# Mutational analysis of a nanobody against a thioredoxin family protein

The target is a thioredoxin family protein from Mycoplasmatota.

Target sequence: MSTKIKETTKSGIFPAITNDKQALVVFHQKNCGACIMLEPVLEKLVEKKDVVVYKVDIHNDMEYTREVGIQGTPTILVYEFGKLVNTLVGYRSLDQLLKAL

Starting nanobody, numbered sequentially rather than by an antibody scheme: EVQLVESGGRLVRTGGSLRLSCAASGFTISDYDMGWFRQAPGKEREVVAAINSDGDITWHADFVKGRFTISRDNAKNTVYLQMNSLKPEDTAVYYCAAFDIYYSSYDGTGIKYWGQGTQVTVSS

A model of the two together, with the target as the first chain:
Amino acid sequence: MSTKIKETTKSGIFPAITNDKQALVVFHQKNCGACIMLEPVLEKLVEKKDVVVYKVDIHNDMEYTREVGIQGTPTILVYEFGKLVNTLVGYRSLDQLLKAL
Amino acid sequence: EVQLVESGGRLVRTGGSLRLSCAASGFTISDYDMGWFRQAPGKEREVVAAINSDGDITWHADFVKGRFTISRDNAKNTVYLQMNSLKPEDTAVYYCAAFDIYYSSYDGTGIKYWGQGTQVTVSS
Repeated sequence: MSTKIKETTKSGIFPAITNDKQALVVFHQKNCGACIMLEPVLEKLVEKKDVVVYKVDIHNDMEYTREVGIQGTPTILVYEFGKLVNTLVGYRSLDQLLKAL
Repeated sequence: EVQLVESGGRLVRTGGSLRLSCAASGFTISDYDMGWFRQAPGKEREVVAAINSDGDITWHADFVKGRFTISRDNAKNTVYLQMNSLKPEDTAVYYCAAFDIYYSSYDGTGIKYWGQGTQVTVSS
């Protein structure tokens, strides 16, 4: 996993995300096929763009997961300097992610 | 009549190699992302590797990177796991799986079909 991709919880995201020009908060869960296949996409994304990825296992931070209203995984929140600017539900290819940033 | 049948599991020595096969019947794997999972006694089932429907994107768990390679042959309706540099901690039942959707509901498994499993045993 790249140093720009961090498995974490809410406390590891805020307020640090306010310093990130672009960031993704990616909610995932164990044995989620779409989540598994998203991983190589995220690795390629952070190689191509100045973006930080915070990964949250929905079972390791159930309070944050419920607060956001996550209904399934993967769910990708797009942040710019700590402000939520887009929400993507489900798997995205690299091209789709690049277009959404 | 939908089946995933794994084969190739056997006893091997540390450092050995195996190739597992997963033959599908009753459906066409070209429509699915596929994966290999394993379960050791007393442990939870864990994903080992995954491959998209076209076969051009793969993922491997860190504990097998550089040693295991997933591949597929859609014309033969078969998925493979090449296992090199085997260690005793690789001892497990290995399961093939077809993934359900691009999106898993909360607490969903995301697995549409499971295979029956094949035993791999690595002796020291």

All structures and binding outcomes described here are computed predictions, not measurements.

## The CDR3 and CDR2 loops

In the event of the mutations Y102L and Y106L, affinity for the target will probably stay put. In CDR3, L102 keeps the backbone hydrogen bond to target Y91 and also rests against that residue. L106 retains target I58, exchanging a contact with T65 and a backbone bond to Q71 for packing against I70, Q71 and G72. Gains and losses may cancel, and the starting design remains the reference.

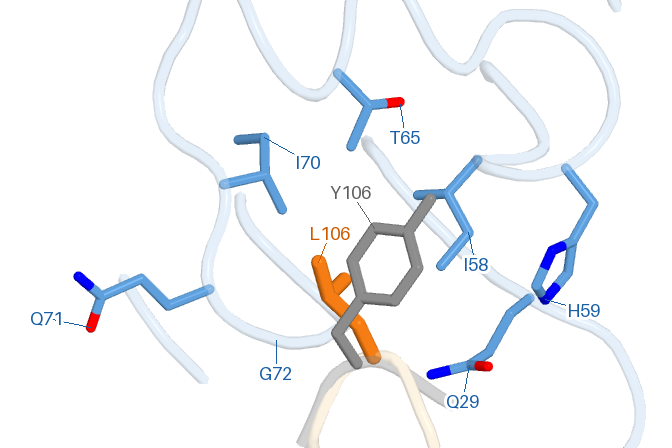
Y106L near target I58, T65, I70 and Q71, with the old side chain gray, the new one orange and target residues blue. Throughout, dashed lines are the polar contacts of just the one model drawn; the text goes by what most predictions agree on, which may be fewer bonds.

After Y106L and I111V, the binder likely binds as before. L106 lies against target I70 and Q71, again without the tyrosine's backbone bond, while V111 loses a marginal contact with target N31. New backbone bonds, from binder V47 to target N31 and binder T109 to target G33, may compensate. Neither mutation is kept.

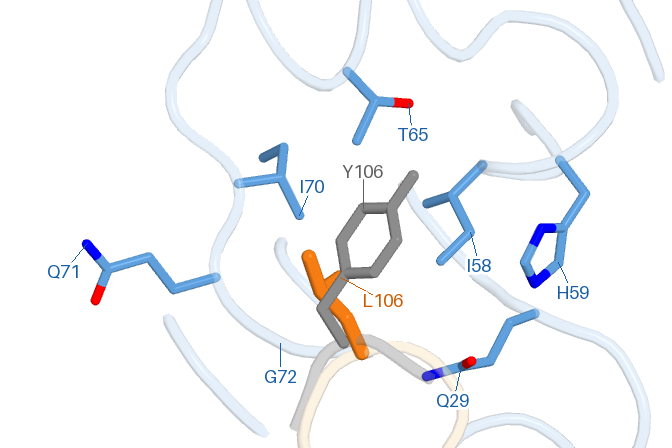
Y106L beside target I58, I70, Q71 and G72.

Owing to I57L, the complex is predicted to strengthen. This CDR2 residue meets the helical target residues M37 and P40 both before and after, and binder Y102 gains a contact with target G90. Moving the side-chain branch away from the backbone may suit this nonpolar patch, although the contacts do not establish why. This design becomes the reference.

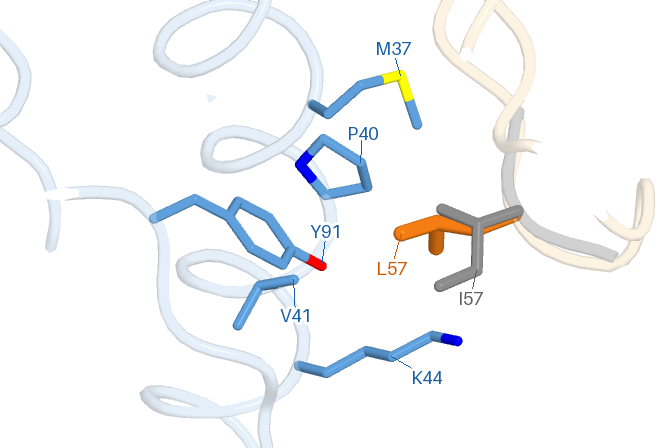
I57L beside target M37, P40 and V41.

Binding of the target after F99Y and Y106S is predicted to deteriorate sharply. In the reference, F99 of CDR3 covers target G33, and Y106 engages target I58, T65 and Q71. The variant cannot be placed reliably on the target, so neither the added hydroxyl at 99 nor the missing ring at 106 can be singled out. Both mutations are dropped.

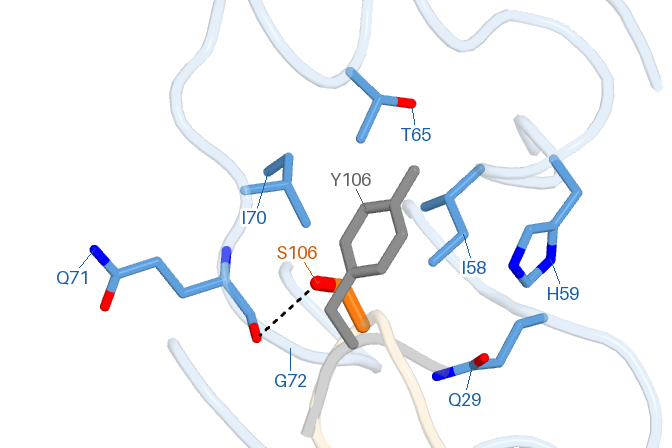
Y106S with target I58, T65 and Q71.

For the Y102D and Y106T variant, the computed affinity improves. D102 keeps the backbone bond to target Y91 but gives up the tyrosine's contacts with V89, G90 and R92. T106 preserves the backbone bond to target Q71 and sits against I58, I70 and Q71, leaving T65. A compact, branched residue may fit well here, but the two contributions cannot be separated. Both mutations join I57L in the reference.

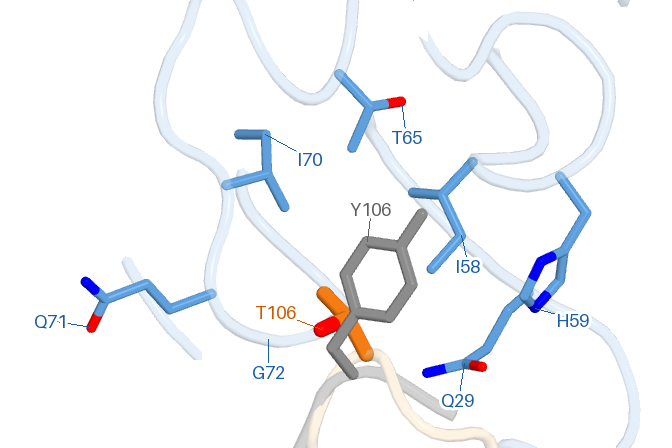
Y106T among target I58, I70 and Q71.

In the event of L57Y, affinity will probably decrease. Y57 still reaches target M37 and P40, but neighbouring binder W59 loses target E39 and P40, and binder F99 loses target I36. The larger ring may disturb packing along the helix, at a cost that new framework contacts with target N31 do not repay. The reference keeps L57.

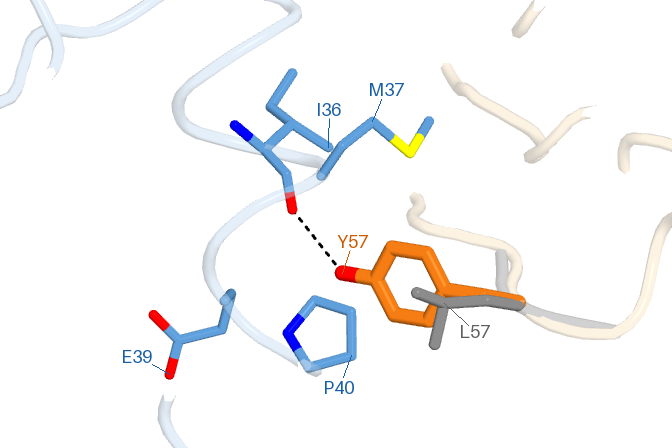
L57Y near target I36, M37, E39 and P40, with the old binder laid onto the new pose.

## The base and flanks of CDR3

After F99S, the binder likely binds far more loosely. The phenylalanine lies across target G33 and I36, whereas the serine variant has no dependable bound arrangement. Glycine leaves the target backbone exposed to a flat nonpolar partner, which a small polar side chain presumably cannot replace. The mutation is discarded.

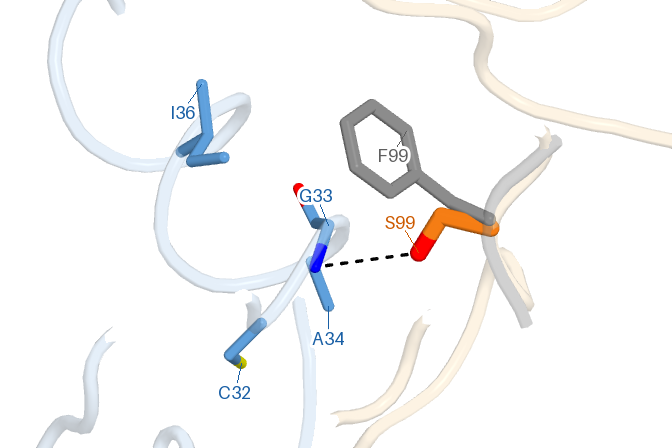
F99S with target C32, G33, A34 and I36.

With F99L, the complex is expected to stay intact as before. L99 retains target G33 but not I36. Elsewhere, binder E44 forms a salt bridge with target K30, and binder G110 a backbone bond with target N31. Aromaticity thus appears dispensable if enough nonpolar bulk remains, and the reference is unchanged.

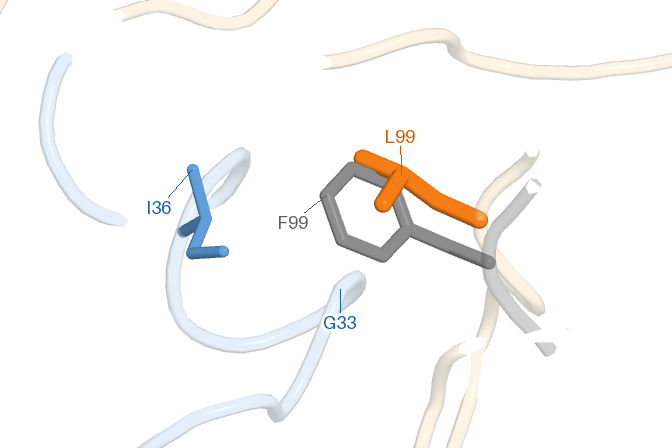
F99L beside target G33 and I36.

Modelled binding after Y103L and G110R deteriorates. L103 loses the tyrosine's packing against target G72 and only grazes Y91, while R110 loses the glycine's faint contact with target N31. The binder shifts, breaking the backbone bonds from its residues 102, 104 and 105 to target Y91, T73 and Q29. New bonds from binder G108 to target G33 and T73 apparently fall short of replacing them. Either mutation could be responsible, and neither is kept.

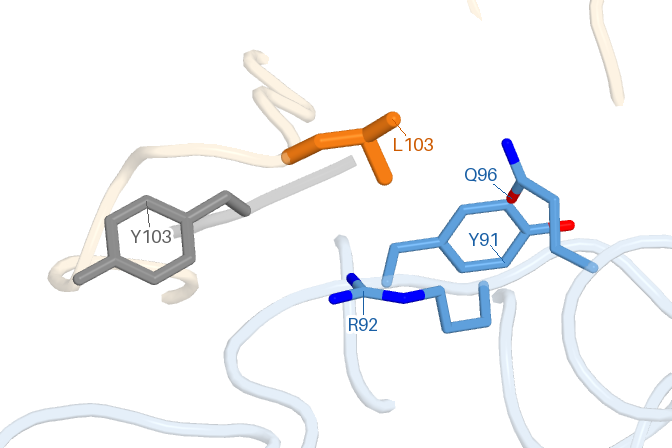
Y103L near target Y91, R92 and Q96, with the old binder laid onto the new pose.

For the F99N variant, predicted affinity declines steeply. No trustworthy complex emerges once an amide replaces the ring over target G33 and I36. Asparagine is close in size to the tolerated leucine, which suggests that polarity is the difficulty. The reference stands.

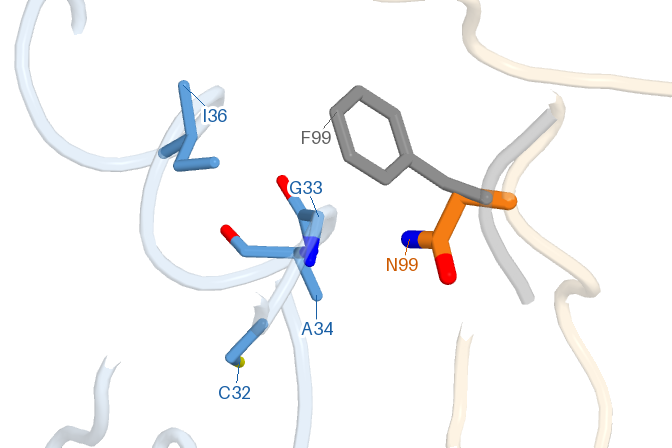
F99N near target G33 and I36, with the variant laid onto the earlier design's pose.

In the event of F99W, affinity will probably increase greatly. W99 keeps target G33 and reaches M37 in place of I36. Binder D102 and Y103 gain packing against target Y91 and G90 respectively, and the backbone of framework R45 bonds to target N31. The broad indole plausibly covers more of the helix, and methionine is a favorable partner for aromatic rings. F99W enters the reference.

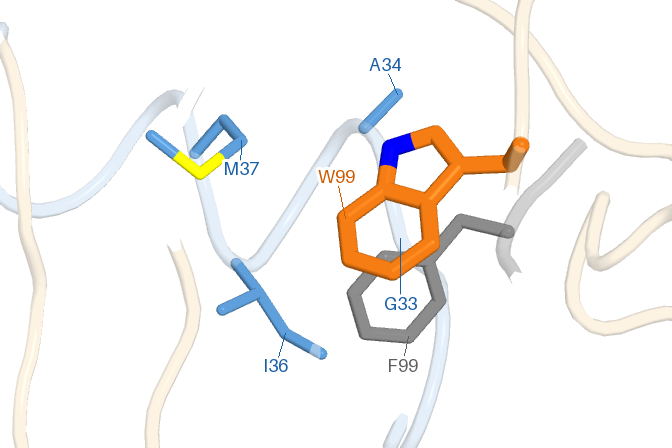
F99W beside target G33, A34, I36 and M37.

## CDR3 along the target's loops

After G108I, the binder likely binds as before. Residue 108 bonds to target Q29 through its backbone in both designs, and the added side chain finds no partner. Further hydrogen bonds, from binder W99 to target G33 and binder D107 to target Q29 and H59, bring no evident advantage. G108 is retained.

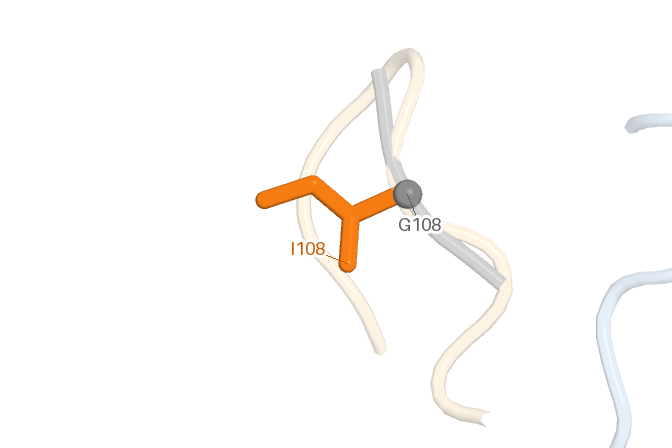
G108I, with no target residue close enough to be drawn.

With T106L, the modelled complex remains about as stable. Leucine keeps target I70 and Q71 and adds G72, but loses I58 and the backbone bonds to H59 and Q71. Nonpolar packing may offset those bonds, in keeping with the earlier tolerance of leucine here. T106 stays in the reference.

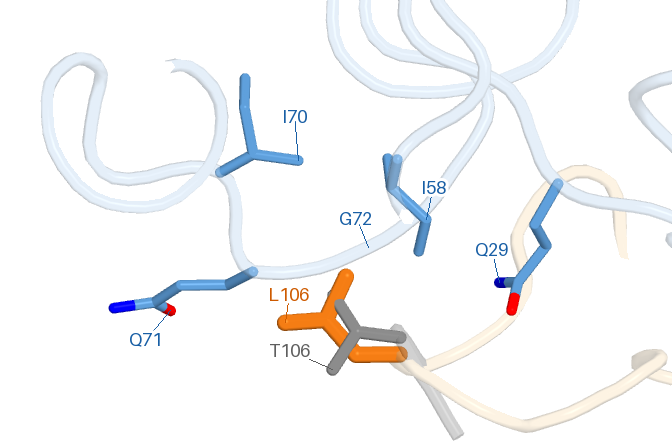
T106L among target I58, I70, Q71 and G72.

Binding after W99Q and D102V is expected to deteriorate severely. In the reference, W99 covers target G33 and M37 and D102 engages target Y91, but the variant's position is too uncertain to assign contacts. A polar residue at 99 is a plausible cause, given the serine and asparagine results, although D102V may contribute. Both are set aside.

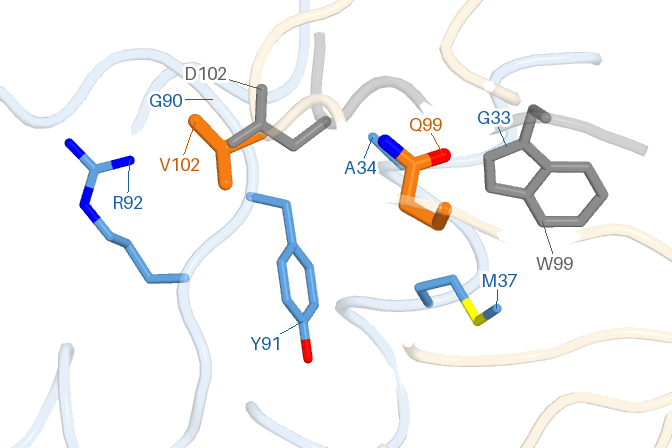
W99Q and D102V with target G33, M37, G90 and Y91.

For the D102E and I111T variant, computed affinity declines sharply. E102 keeps the backbone bond to target Y91 but no longer packs against it, and T111 loses light contacts with target N31 and G33. Binder W99 also parts from target M37, binder F37 from target I36, and binder T109 loses its bond to target G33. The disturbance seems to spread beyond the mutated sites and cannot be assigned to either alone. The reference is unchanged.

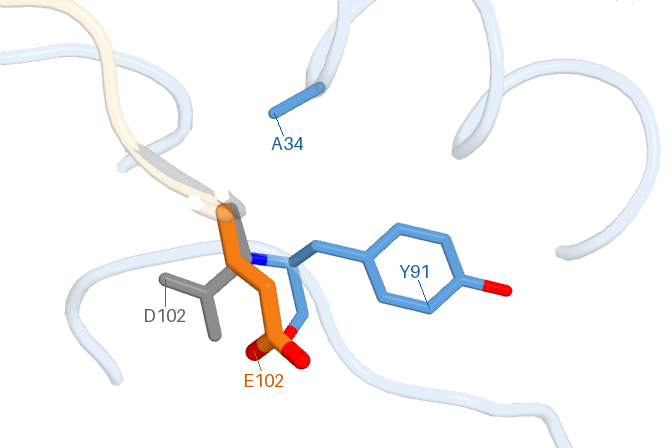
D102E near target A34 and Y91.

## The helix-facing CDR2 and the CDR3 edges

In the event of L57Y and Y103H, affinity will probably fall considerably. Y57 keeps target M37 and P40. H103 only brushes target A34, whereas the tyrosine bonds to the backbone of target G72 and rests against G72, V89 and G90. Binder W99 also loses target M37. L57Y is unfavorable alone in an earlier background, and the shorter histidine may add to that cost. Neither is carried forward.

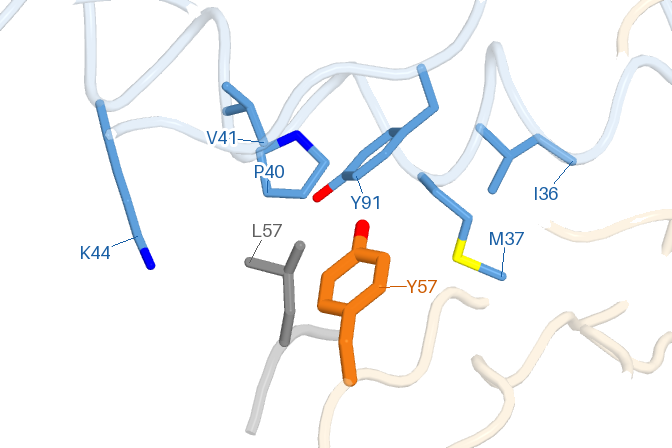
L57Y beside target I36, M37, P40 and V41.

After I111N, the binder likely binds much more loosely. Both side chains make only glancing contact with target N31 and G33, so direct contacts do not explain the result. However, backbone bonds disappear between binder R45 and target N31, and between binder T109 and target G33. A nonpolar residue at 111 may support the loop's shape, which would also fit the valine and threonine designs. I111 is retained.

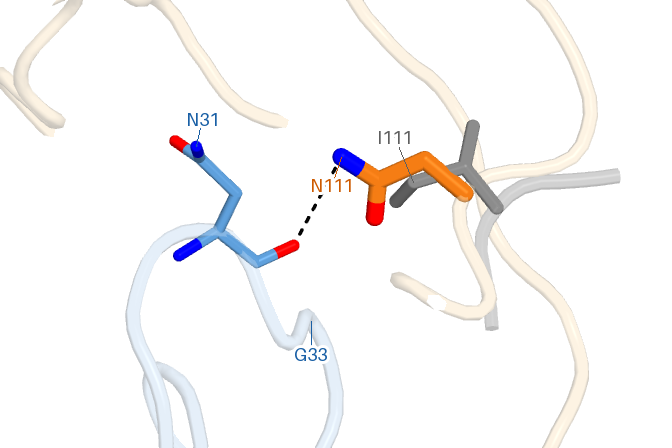
I111N near target N31 and G33.

Owing to L57H and S105F, the complex is predicted to weaken greatly. In the reference, L57 lies against target M37 and P40, and the S105 backbone bonds to target Q29. The variant has no reliable binding mode. Histidine may be too polar for the helix patch, or phenylalanine too bulky for the loop, and both mutations are dropped.

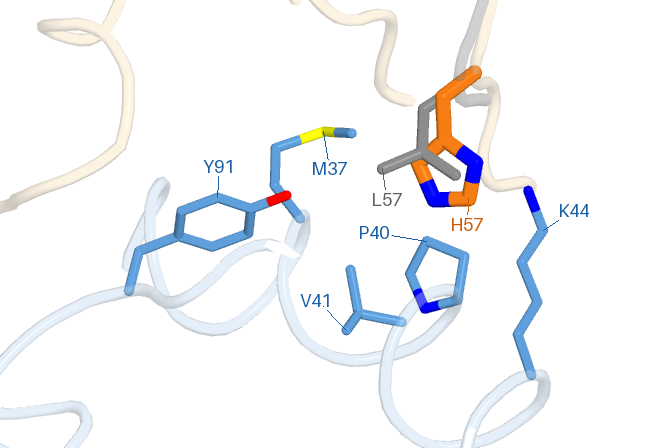
L57H near target M37 and P40, with the variant laid onto the earlier design's pose.

Predicted binding after S105T remains comparable. Threonine preserves the backbone bond to target Q29. Binder D107 gains bonds to target Q29 and H59, while binder T106 loses target I70. An extra methyl group seems to be accommodated without net benefit, so S105 stays.

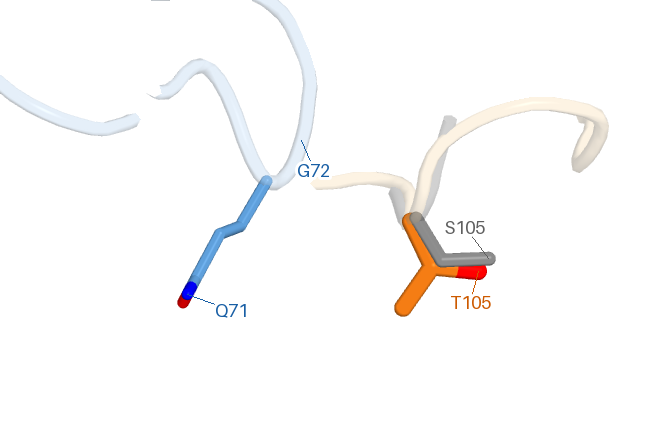
S105T beside target Q71 and G72.

## The interface as a whole

The best design carries I57L, F99W, Y102D and Y106T. It is predicted to bind far better than the starting nanobody, with a confidently modelled interface.

Final sequence: EVQLVESGGRLVRTGGSLRLSCAASGFTISDYDMGWFRQAPGKEREVVAAINSDGDLTWHADFVKGRFTISRDNAKNTVYLQMNSLKPEDTAVYYCAAWDIDYSSTDGTGIKYWGQGTQVTVSS

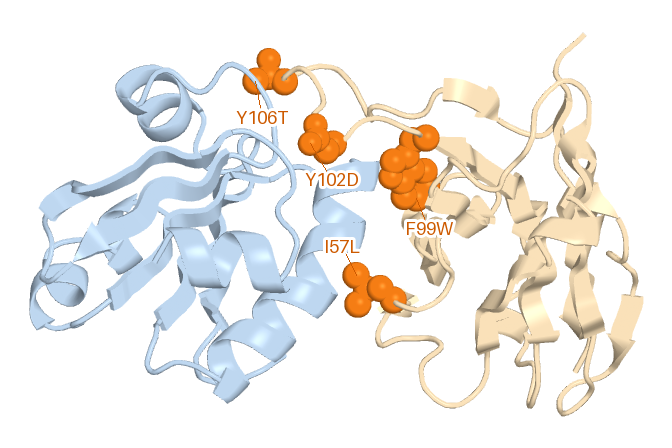
The final complex, with the target pale blue, the binder pale orange and side chains that differ from the start as orange spheres.

The predictions favor nonpolar coverage of the target's helical surface from G33 to P40. Binder position 99 shows the clearest preference: tryptophan does best, phenylalanine and leucine are serviceable, and serine and asparagine are strongly disfavored. At binder position 57, leucine is preferred to isoleucine or tyrosine, with binder D33, F37, V47 and W59 completing the coverage.

Along the target's loops, the favored design uses CDR3 backbone bonds to target Q29, Q71, T73 and Y91. On the binder, aspartate at 102 and threonine at 106 are favored as a pair, with leucine also tolerated at 106. Tyrosine at 103 and a small residue at 105 appear worth preserving, although the evidence against alternatives comes from double mutations. Position 108 accepts isoleucine without gain, and 111 is best kept nonpolar despite its scant contact. The changes to avoid, on these predictions, are polar residues at 99 or 111, a bulky ring at 57, and substitutions that pull the CDR3 backbone away from its partners.